# Antibody recognition of holo-[acyl-carrier-protein] synthase

The target, holo-[acyl-carrier-protein] synthase from Chloroflexota: MKIASGVDLVEIERFESALSRHGNRLLERVFTTAELEEAGNHPASLAARFAAKEAVAKALGTGIGPVSWREIEIRRGSARQPLLSLHGAAAQLSADLGLVHWSISLSHSQETAVAVAFAVGD

The starting antibody Fv: VH: EVQLQQSGPELVKPGASVKMSCKASGYKIYEYFMHWVKQKPGQGLEWIGFIFAAVNWIKYNEKFKGKATLTSDKSSSTAYMELSSLTSKDSAVYYCARLPDEEDEMDYWGQGTTLTVSS VL: DVLMTQTPLSLPVSLGDQASISCRSSQSFLKDDFDDYIEWYLQKPGQSPKLLIYKISERASGVPDRFSGSGSGTDFTLKISRVEAEDLGVYYCFQGYKLPLTFGGGTKLEIK

This is the structural model for those sequences.
């Protein structure tokens, strides 16, 4: 049995400053259209998804670079739970590592967003 | 060519409100954040807040919450700032600005709107 | 809030002198996936501010190479190798690391 995990913290005011300095280009580079539609203009929600992408990339062992931001997609299910979808290089790497089942959780306060990612393989 | 043209000087009495404008040409204002900055005479620069019209995302420096209201009109490519309950402490030059990004190594500032609050 | 403290407040120079302006932040800026947090602006008399340096050390478009920026952690410096008349005005450092965005108090570069 294989186990992988990742965690990331994002200071919301830092994230908001970065967005204000990069505009649409940062949003489009990091988030899919579906993610942007779901999060709307809620910076804390975007920050939490950013943290989740970082956490998943850490669990994959690479960080962002070998896998891209948009290849780690965080959606909301019908019960508003986070749903992870891996695409492209991220999906291939997960398969190569034998990581089959993923669980993610996101939360934020007024100041900080946090995400954790866990993966197991049989 | 990117330009930010601000509305003319304002002379107002204490207690009034004023709404100033910042018209963008050479780009679509909803593609970039618009920042607002205050400068009292002979003093430094103070960040008021920003508006990102694409998703109606507005953020204020805590010092200006309740004082400043940022809005925009996409069809006229114009950003607005309203200042309420004016006092002499609000007398300043107010700038709108588009700060630099990765592709364009230049900032763009309006010429400034001078606000004078006097009795 | 991140306080940006500039020194000196006034810097009298002769044309052709070297000039150095210091900016100290109240918080250390940790390197992360974003690197657009320290800028320097010049405001000439009667004009709007204008970017000189971004990303700590990168010159903005059209800025002469006599301007240079450096620094890390909490300490940042703007240097002018040979001051020209067109360089006179007030210099502001600026942090774009986190909200609220803040400027230094300004340094007036003026002729002795």
């Amino acid at each position: 049995m294989k186990i992988a995990s990742g965690v990331d913290l994002v200071e919301i005011e830092r994230f908001e400053s970065a967005l204000s300095r990069h505009g649409n280009r940062l949003l489009e580079r990091v988030f899919t259209t579906a993610e942007l539609e779901e999060a709307g203009n809620h910076p804390a929600s975007l920050a939490a998804r950013f943290a989740a992408k970082e956490a998943v990339a850490k669990a994959l062992g690479t960080g962002i670079g070998p896998v891209s931001w948009r290849e780690i997609e965080i959606r909301r299910g019908s019960a508003r739970q986070p749903l992870l979808s891996l695409h492209g290089a991220a999906a291939q790497l997960s398969a190569d590592l034998g990581l089959v089942h993923w669980s993610i959780s996101l939360s934020h306060s007024q100041e900080t967003a946090v995400a954790v990612a866990f993966a197991v393989g049989d | 060519e990117v330009q930010l043209q601000q509305s003319g000087p304002e002379l107002v009495k204490p207690g009034a409100s004023v709404k100033m404008s910042c018209k963008a040409s050479g780009y679509k204002i909803y593609e970039y954040f618009m920042h607002w900055v205050k400068q009292k005479p002979g003093q430094g620069l103070e960040w008021i807040g920003f508006i990102f019209a694409a998703v109606n995302w507005i953020k204020y420096n805590e010092k200006f919450k309740g004082k400043a209201t940022l809005t925009s009109d996409k069809s006229s490519s114009t950003a607005y700032m309203e200042l309420s309950s004016l006092t002499s402490k609000d007398s300043a030059v107010y700038y709108c600005a588009r700060l630099p990004d990765e592709e364009d190594e230049m900032d763009y500032w309006g010429q400034g709107t001078t606000l004078t609050v006097s009795s | 809030d991140v306080l940006m403290t500039q020194t000196p407040l006034s810097l009298p120079v002769s044309l052709g002198d070297q000039a150095s302006i210091s900016c100290r932040s109240s918080q250390s800026f940790l390197k992360d996936d974003f690197d657009d947090y320290i800028e320097w602006y010049l405001q000439k008399p009667g004009q709007s501010p204008k970017l000189l340096i971004y990303k700590i050390s990168e010159r903005a478009s059209g800025v002469p190479d006599r301007f240079s920026g450096s620094g890390s952690g909490t300490d940042f410096t703007l240097k002018i190798s040979r001051v020209e008349a067109e360089d006179l005005g007030v210099y502001y450092c600026f942090q774009g690391y986190k909200l609220p965005l803040t400027f230094g108090g300004g340094t007036k570069l003026e002729i002795k």

The site was mostly helical, centred on target residues E13 to R29, where charged side chains mingled with hydrophobic ones. Nothing was tested at the bench: all structures and binding effects are model predictions. Numbering is sequential along each chain, and antibody residues are marked heavy-chain or light-chain.

## Round 1

Heavy-chain H35P replaced a histidine that grazed target S20, and light-chain Y97I replaced a tyrosine that lay against target R14 with a backbone hydrogen bond. Predicted affinity was lower, and the starting design stayed. The isoleucine still touched R14, but its backbone bond went to target S17. The proline made no lasting contact and may have strained its own strand.

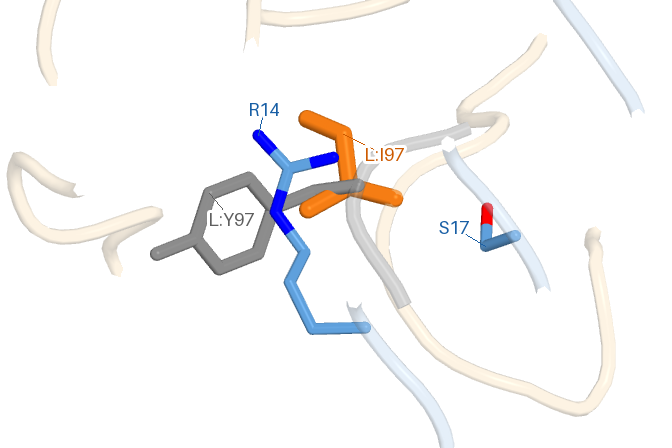
Light-chain Y97I beside target R14 and S17, with the old side chain gray, the new one orange and target residues blue. Each close-up shows one of several predicted models, with close polar atoms joined by dashes; the discussion ignores those that don't recur across predictions.

## Round 2

Heavy-chain V55P altered a contact with target N41, while light-chain L99K removed a leucine resting on target E16 and S17. The pair was predicted to be harmful. The lysine formed a salt bridge with E16, but the proline lost both the contact and the backbone hydrogen bond to N41, which may have outweighed it.

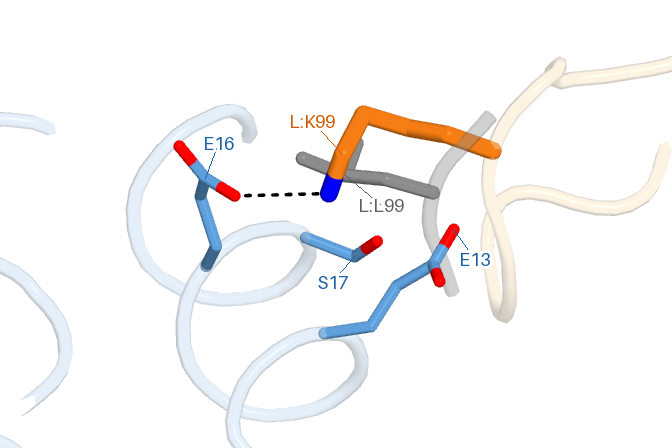
Light-chain L99K with target E13, E16 and S17.

## Round 3

Heavy-chain F33T removed a ring covering target L19, S20 and G23. It came with light-chain D36S, where the aspartate had no regular partner. Predicted affinity was about the same, and neither change was kept. The threonine hydrogen-bonded to the S20 backbone and the serine to target R21, perhaps offsetting the lost hydrophobic cover.

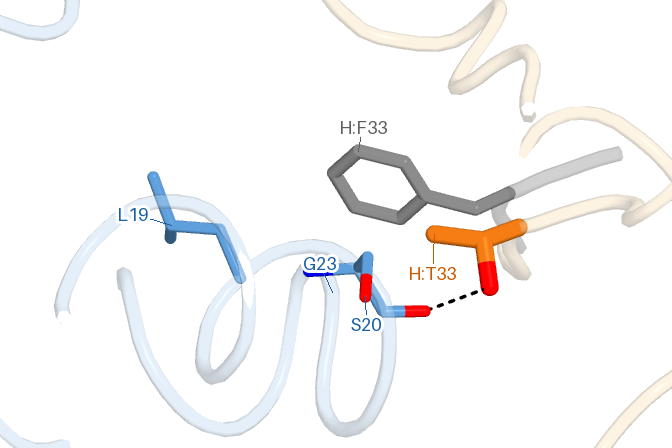
Heavy-chain F33T with target L19, S20 and G23.

## Round 4

Light-chain F34R replaced a phenylalanine nestled among target R14, F15, A18, L26 and F50, and light-chain L101D a leucine that brushed target S17. Predicted affinity was far lower, and the antibody could not be placed reliably. Charge in the largely hydrophobic pocket was a likely cause, though the aspartate may have contributed.

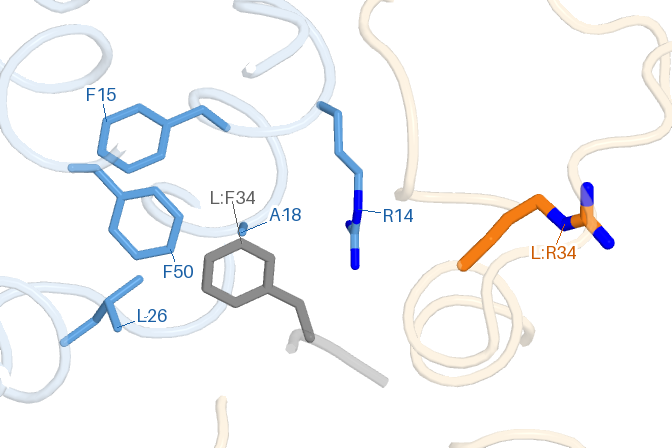
Light-chain F34R laid onto the earlier pose, with target R14, F15, A18, L26 and F50.

## Round 5

Heavy-chain F33Y, alone, added a hydroxyl to the ring over target L19, S20 and G23. It was predicted to be harmful. The tyrosine touched the same residues, so the contacts did not explain the loss.

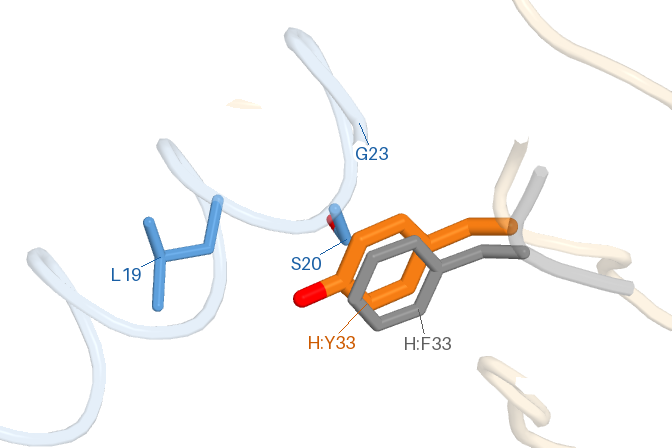
Heavy-chain F33Y with target L19, S20 and G23.

## Round 6

Heavy-chain F50L and light-chain F34M removed the rings on target S20 and in the pocket by target F15, respectively. Predicted affinity was much lower, with no dependable binding geometry. Both replacements were hydrophobic, suggesting that aromatic shape mattered at one position or both.

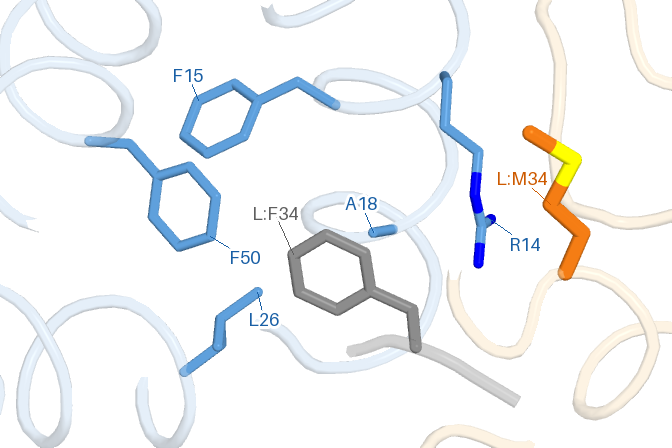
Light-chain F34M laid onto the earlier pose, with target R14, F15, A18, L26 and F50.

## Round 7

Light-chain F34E put an acid in place of the pocket phenylalanine, and light-chain L99N an amide in place of the leucine on target E16 and S17. Together they were predicted to be very harmful, leaving the complex uncertain. Despite the nearby target R14, a carboxylate probably suited the pocket poorly, and the leucine's loss may also have counted.

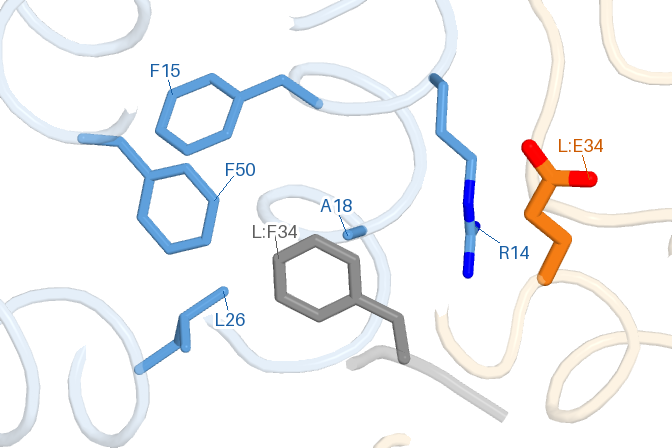
Light-chain F34E laid onto the earlier pose, with target R14, F15, A18, L26 and F50.

## Round 8

Heavy-chain F50N replaced the ring on target S20, while light-chain F94Y modified one that skimmed target R21. Predicted affinity was far lower, and no trustworthy arrangement emerged. Losing the heavy-chain ring was a plausible cause, though the added hydroxyl could not be excluded.

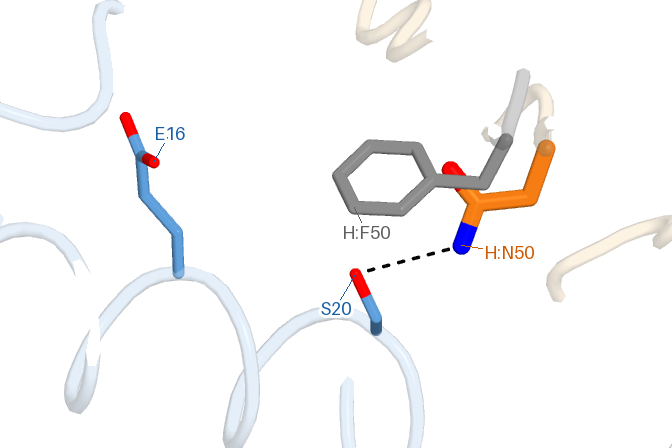
Heavy-chain F50N with target E16 and S20.

## Round 9

Heavy-chain E102W replaced a glutamate that hydrogen-bonded to target H22 and paired with target R29. Light-chain Y97Q replaced the tyrosine against target R14. The combination was predicted to be severely harmful, and the antibody's position was unresolved. Tryptophan's bulk, the lost charge or the lost tyrosine could have been responsible.

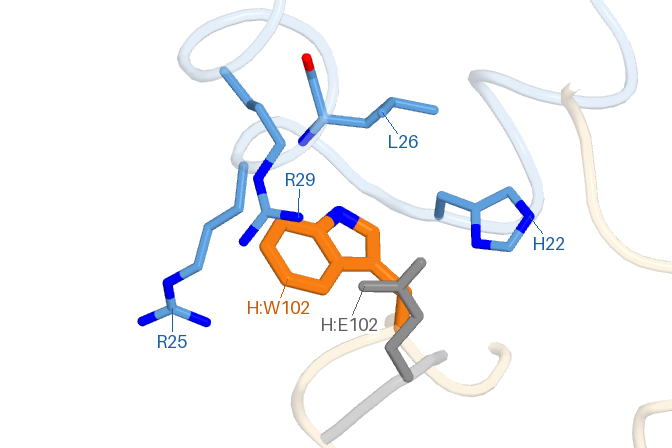
Heavy-chain E102W with target H22, R25, L26 and R29.

## Round 10

Light-chain D33F replaced an aspartate close to the like-charged target E54, and light-chain L101Q the leucine brushing target S17. Predicted affinity was higher, making this the best design so far. The phenylalanine met target F50 and W69, and the glutamine hydrogen-bonded to target S17 and S20. Both plausibly helped: one exchanged repulsion for aromatic contact, and the other gave the serines a polar partner.

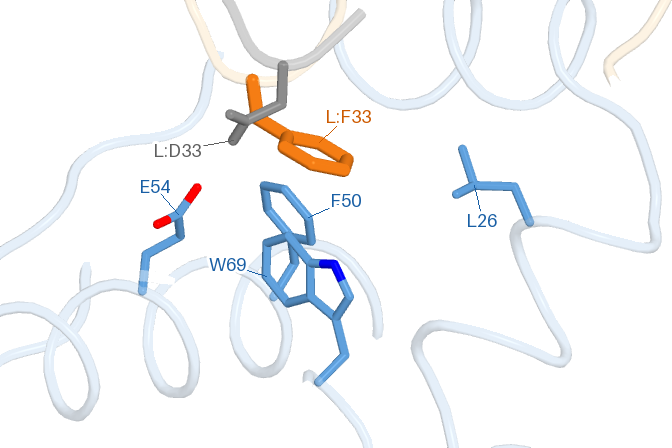
Light-chain D33F with target L26, F50, E54 and W69.

## Round 11

Heavy-chain P100L changed a proline at the edge of target R21, and light-chain F34G deleted the pocket side chain. Against the round 10 design, predicted affinity was lower. The leucine remained marginal and the glycine held no contact. Light-chain F33 reached target R14 and F15, possibly compensating in part for the missing ring.

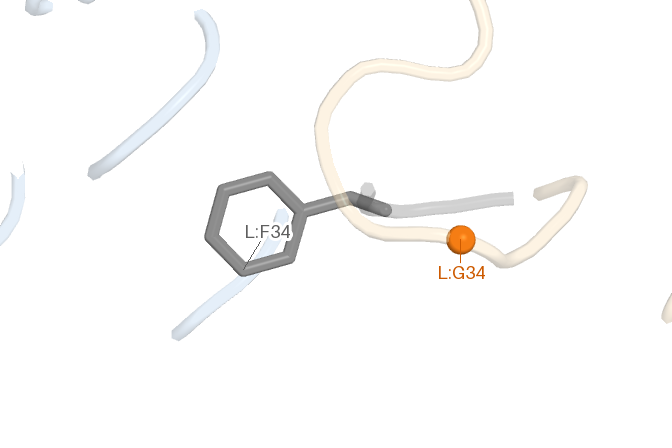
Light-chain F34G with the old binder laid onto the new pose and no target residue close enough to draw.

## Round 12

Heavy-chain F50L again removed the ring on target S20, now with light-chain L99Y replacing the leucine along target E13, E16 and S17. This was predicted to be very harmful, and no reliable complex formed in the model. The repeat strengthened suspicion of the heavy-chain change, although the tyrosine might also have crowded the helix.

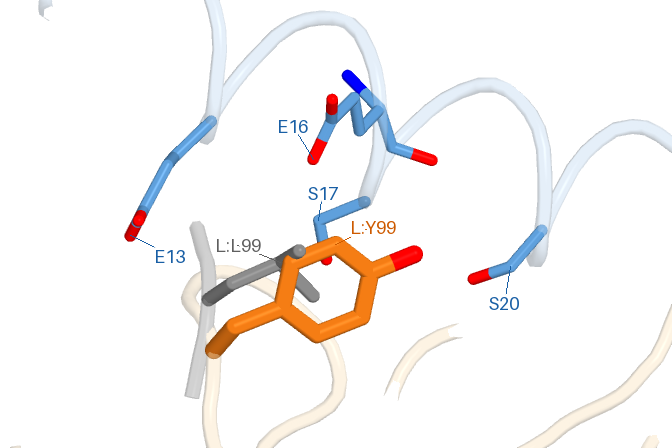
Light-chain L99Y with target E13, E16, S17 and S20.

## Round 13

Light-chain L30E changed a leucine without a regular partner, while light-chain D32S removed a salt bridge to target R14. The pair was predicted to be helpful and joined the best design so far. The glutamate only brushed R14, and the serine R14 and target A18, which explained little. The gain may have come from a shifted fit, as heavy-chain H35 now hydrogen-bonded to the backbone of target S20.

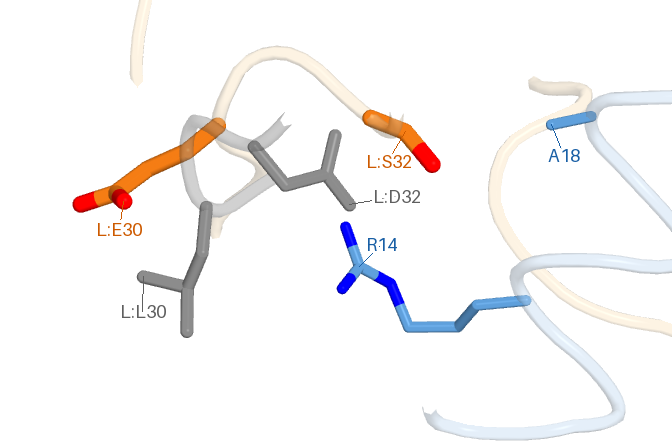
Light-chain D32S and L30E near target R14 and A18, with the old binder laid onto the new pose.

## Round 14

Heavy-chain D101N neutralised an aspartate that by now only grazed target G23 and R25. Predicted affinity was higher, and this single change was carried forward. The asparagine hydrogen-bonded to target H22 and the backbone of target R21. Unlike a carboxylate, an amide can donate to a backbone carbonyl, which probably helped outweigh the salt bridge lost between heavy-chain E102 and target R29.

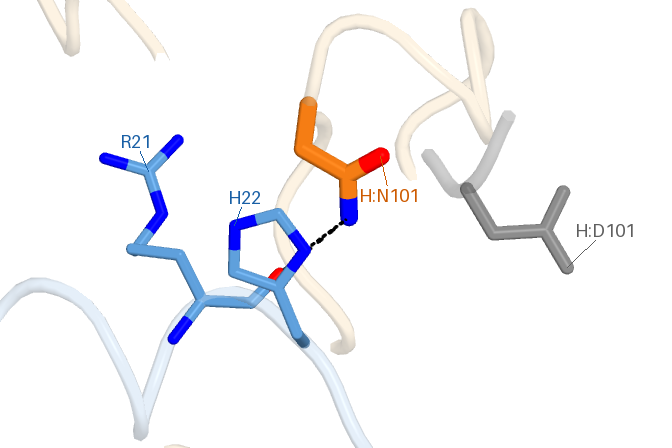
Heavy-chain D101N near target R21 and H22, with the old binder laid onto the new pose.

## Round 15

Heavy-chain Y30R changed a residue whose backbone bonded to target N24. Light-chain F34Y added a hydroxyl to the pocket ring, which now also reached target L19, V30 and W69. Compared with the round 14 design, predicted affinity was far lower. The arginine found no stable partner, and the tyrosine touched only target R14 and A18, suggesting that the pocket's interior disfavoured a hydroxyl.

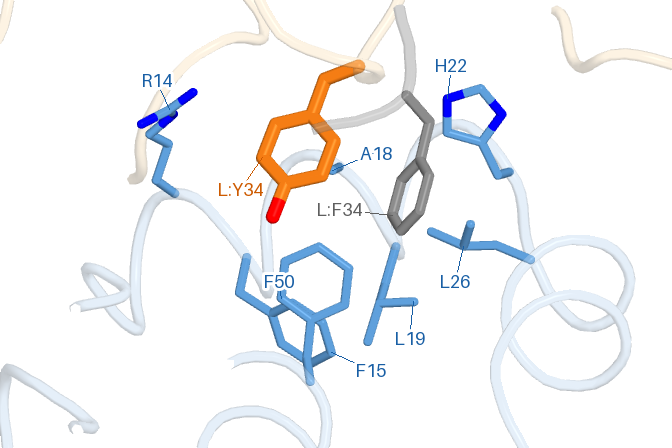
Light-chain F34Y with target R14, F15, A18, L19, H22, L26 and F50.

## Round 16

Heavy-chain P100V replaced a proline whose backbone now bonded to target R21, and light-chain Q101L reverted the glutamine bonded to target S17 and S20. The changes were predicted to be strongly harmful. Valine merely skimmed R21 and leucine S17, so the lost hydrogen bonds at either position or both were the likely cost.

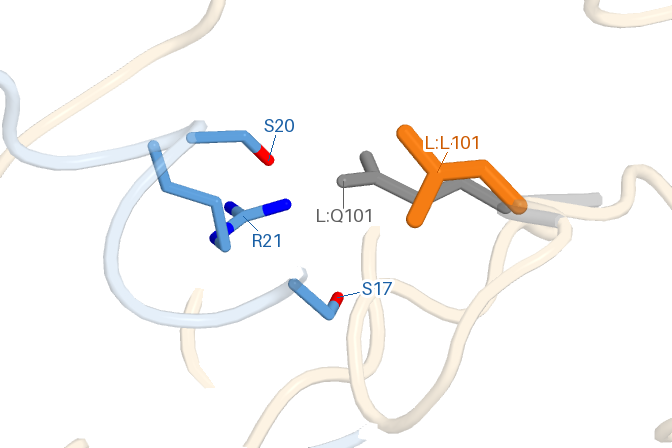
Light-chain Q101L with target S17, S20 and R21.

## Round 17

Light-chain G96D gave a side chain to a glycine whose backbone bonded to target S17. Predicted affinity was lower. The aspartate kept that bond and formed a salt bridge with target R21, but heavy-chain V55 and N56 lost their backbone bonds to target N41. The added side chain may have displaced the wider interface.

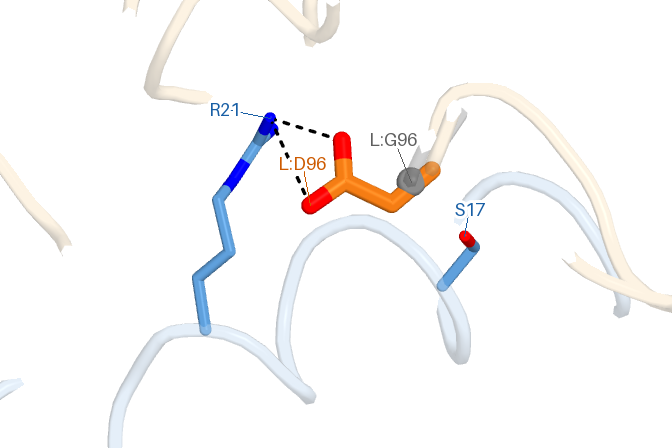
Light-chain G96D with target S17 and R21.

## The resulting design and its lessons

The round 14 design was the best overall, with a confidently modelled interface and far higher predicted affinity than the start. It carried heavy-chain D101N and light-chain L30E, D32S, D33F and L101Q.

Its sequence: VH: EVQLQQSGPELVKPGASVKMSCKASGYKIYEYFMHWVKQKPGQGLEWIGFIFAAVNWIKYNEKFKGKATLTSDKSSSTAYMELSSLTSKDSAVYYCARLPNEEDEMDYWGQGTTLTVSS VL: DVLMTQTPLSLPVSLGDQASISCRSSQSFEKSFFDDYIEWYLQKPGQSPKLLIYKISERASGVPDRFSGSGSGTDFTLKISRVEAEDLGVYYCFQGYKLPQTFGGGTKLEIK

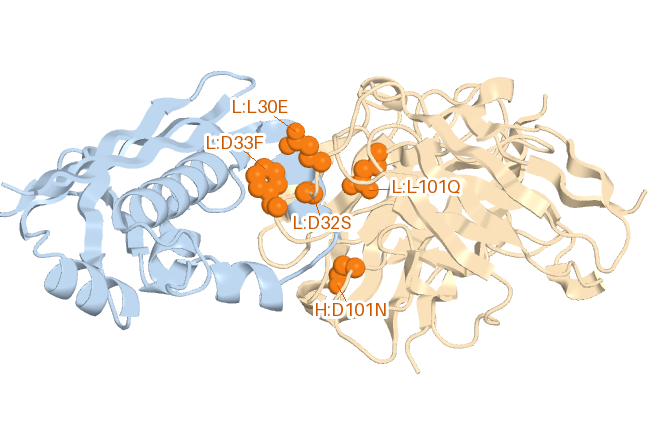
The final complex, with the target pale blue, the antibody pale orange and the changed side chains as orange spheres.

The predictions favoured phenylalanines at light-chain 33 and 34, against the hydrophobic region around target F15, A18 and F50. Along the helix, they favoured heavy-chain F33 and F50 over target S20, with heavy-chain W57 and light-chain L99 against target E16. Light-chain F34, light-chain L99 and heavy-chain F50 were only changed alongside other positions, so their individual importance remained an inference.

Neutral amides suited the polar groups: glutamine at light-chain 101 for target S17 and S20, and asparagine at heavy-chain 101 for target H22 and the R21 backbone. Salt bridges completed the modelled interface, joining heavy-chain K59 to target E16, heavy-chain E103 to target R25 and R29, light-chain E39 to target R21, and light-chain K98 to target E11.

The predictions argued against charge, a hydroxyl or loss of the ring at light-chain 34, an acid beside target E54, tyrosine at heavy-chain 33 and aspartate at light-chain 96. They favoured shape fit and well-placed hydrogen bonds over simply adding salt bridges.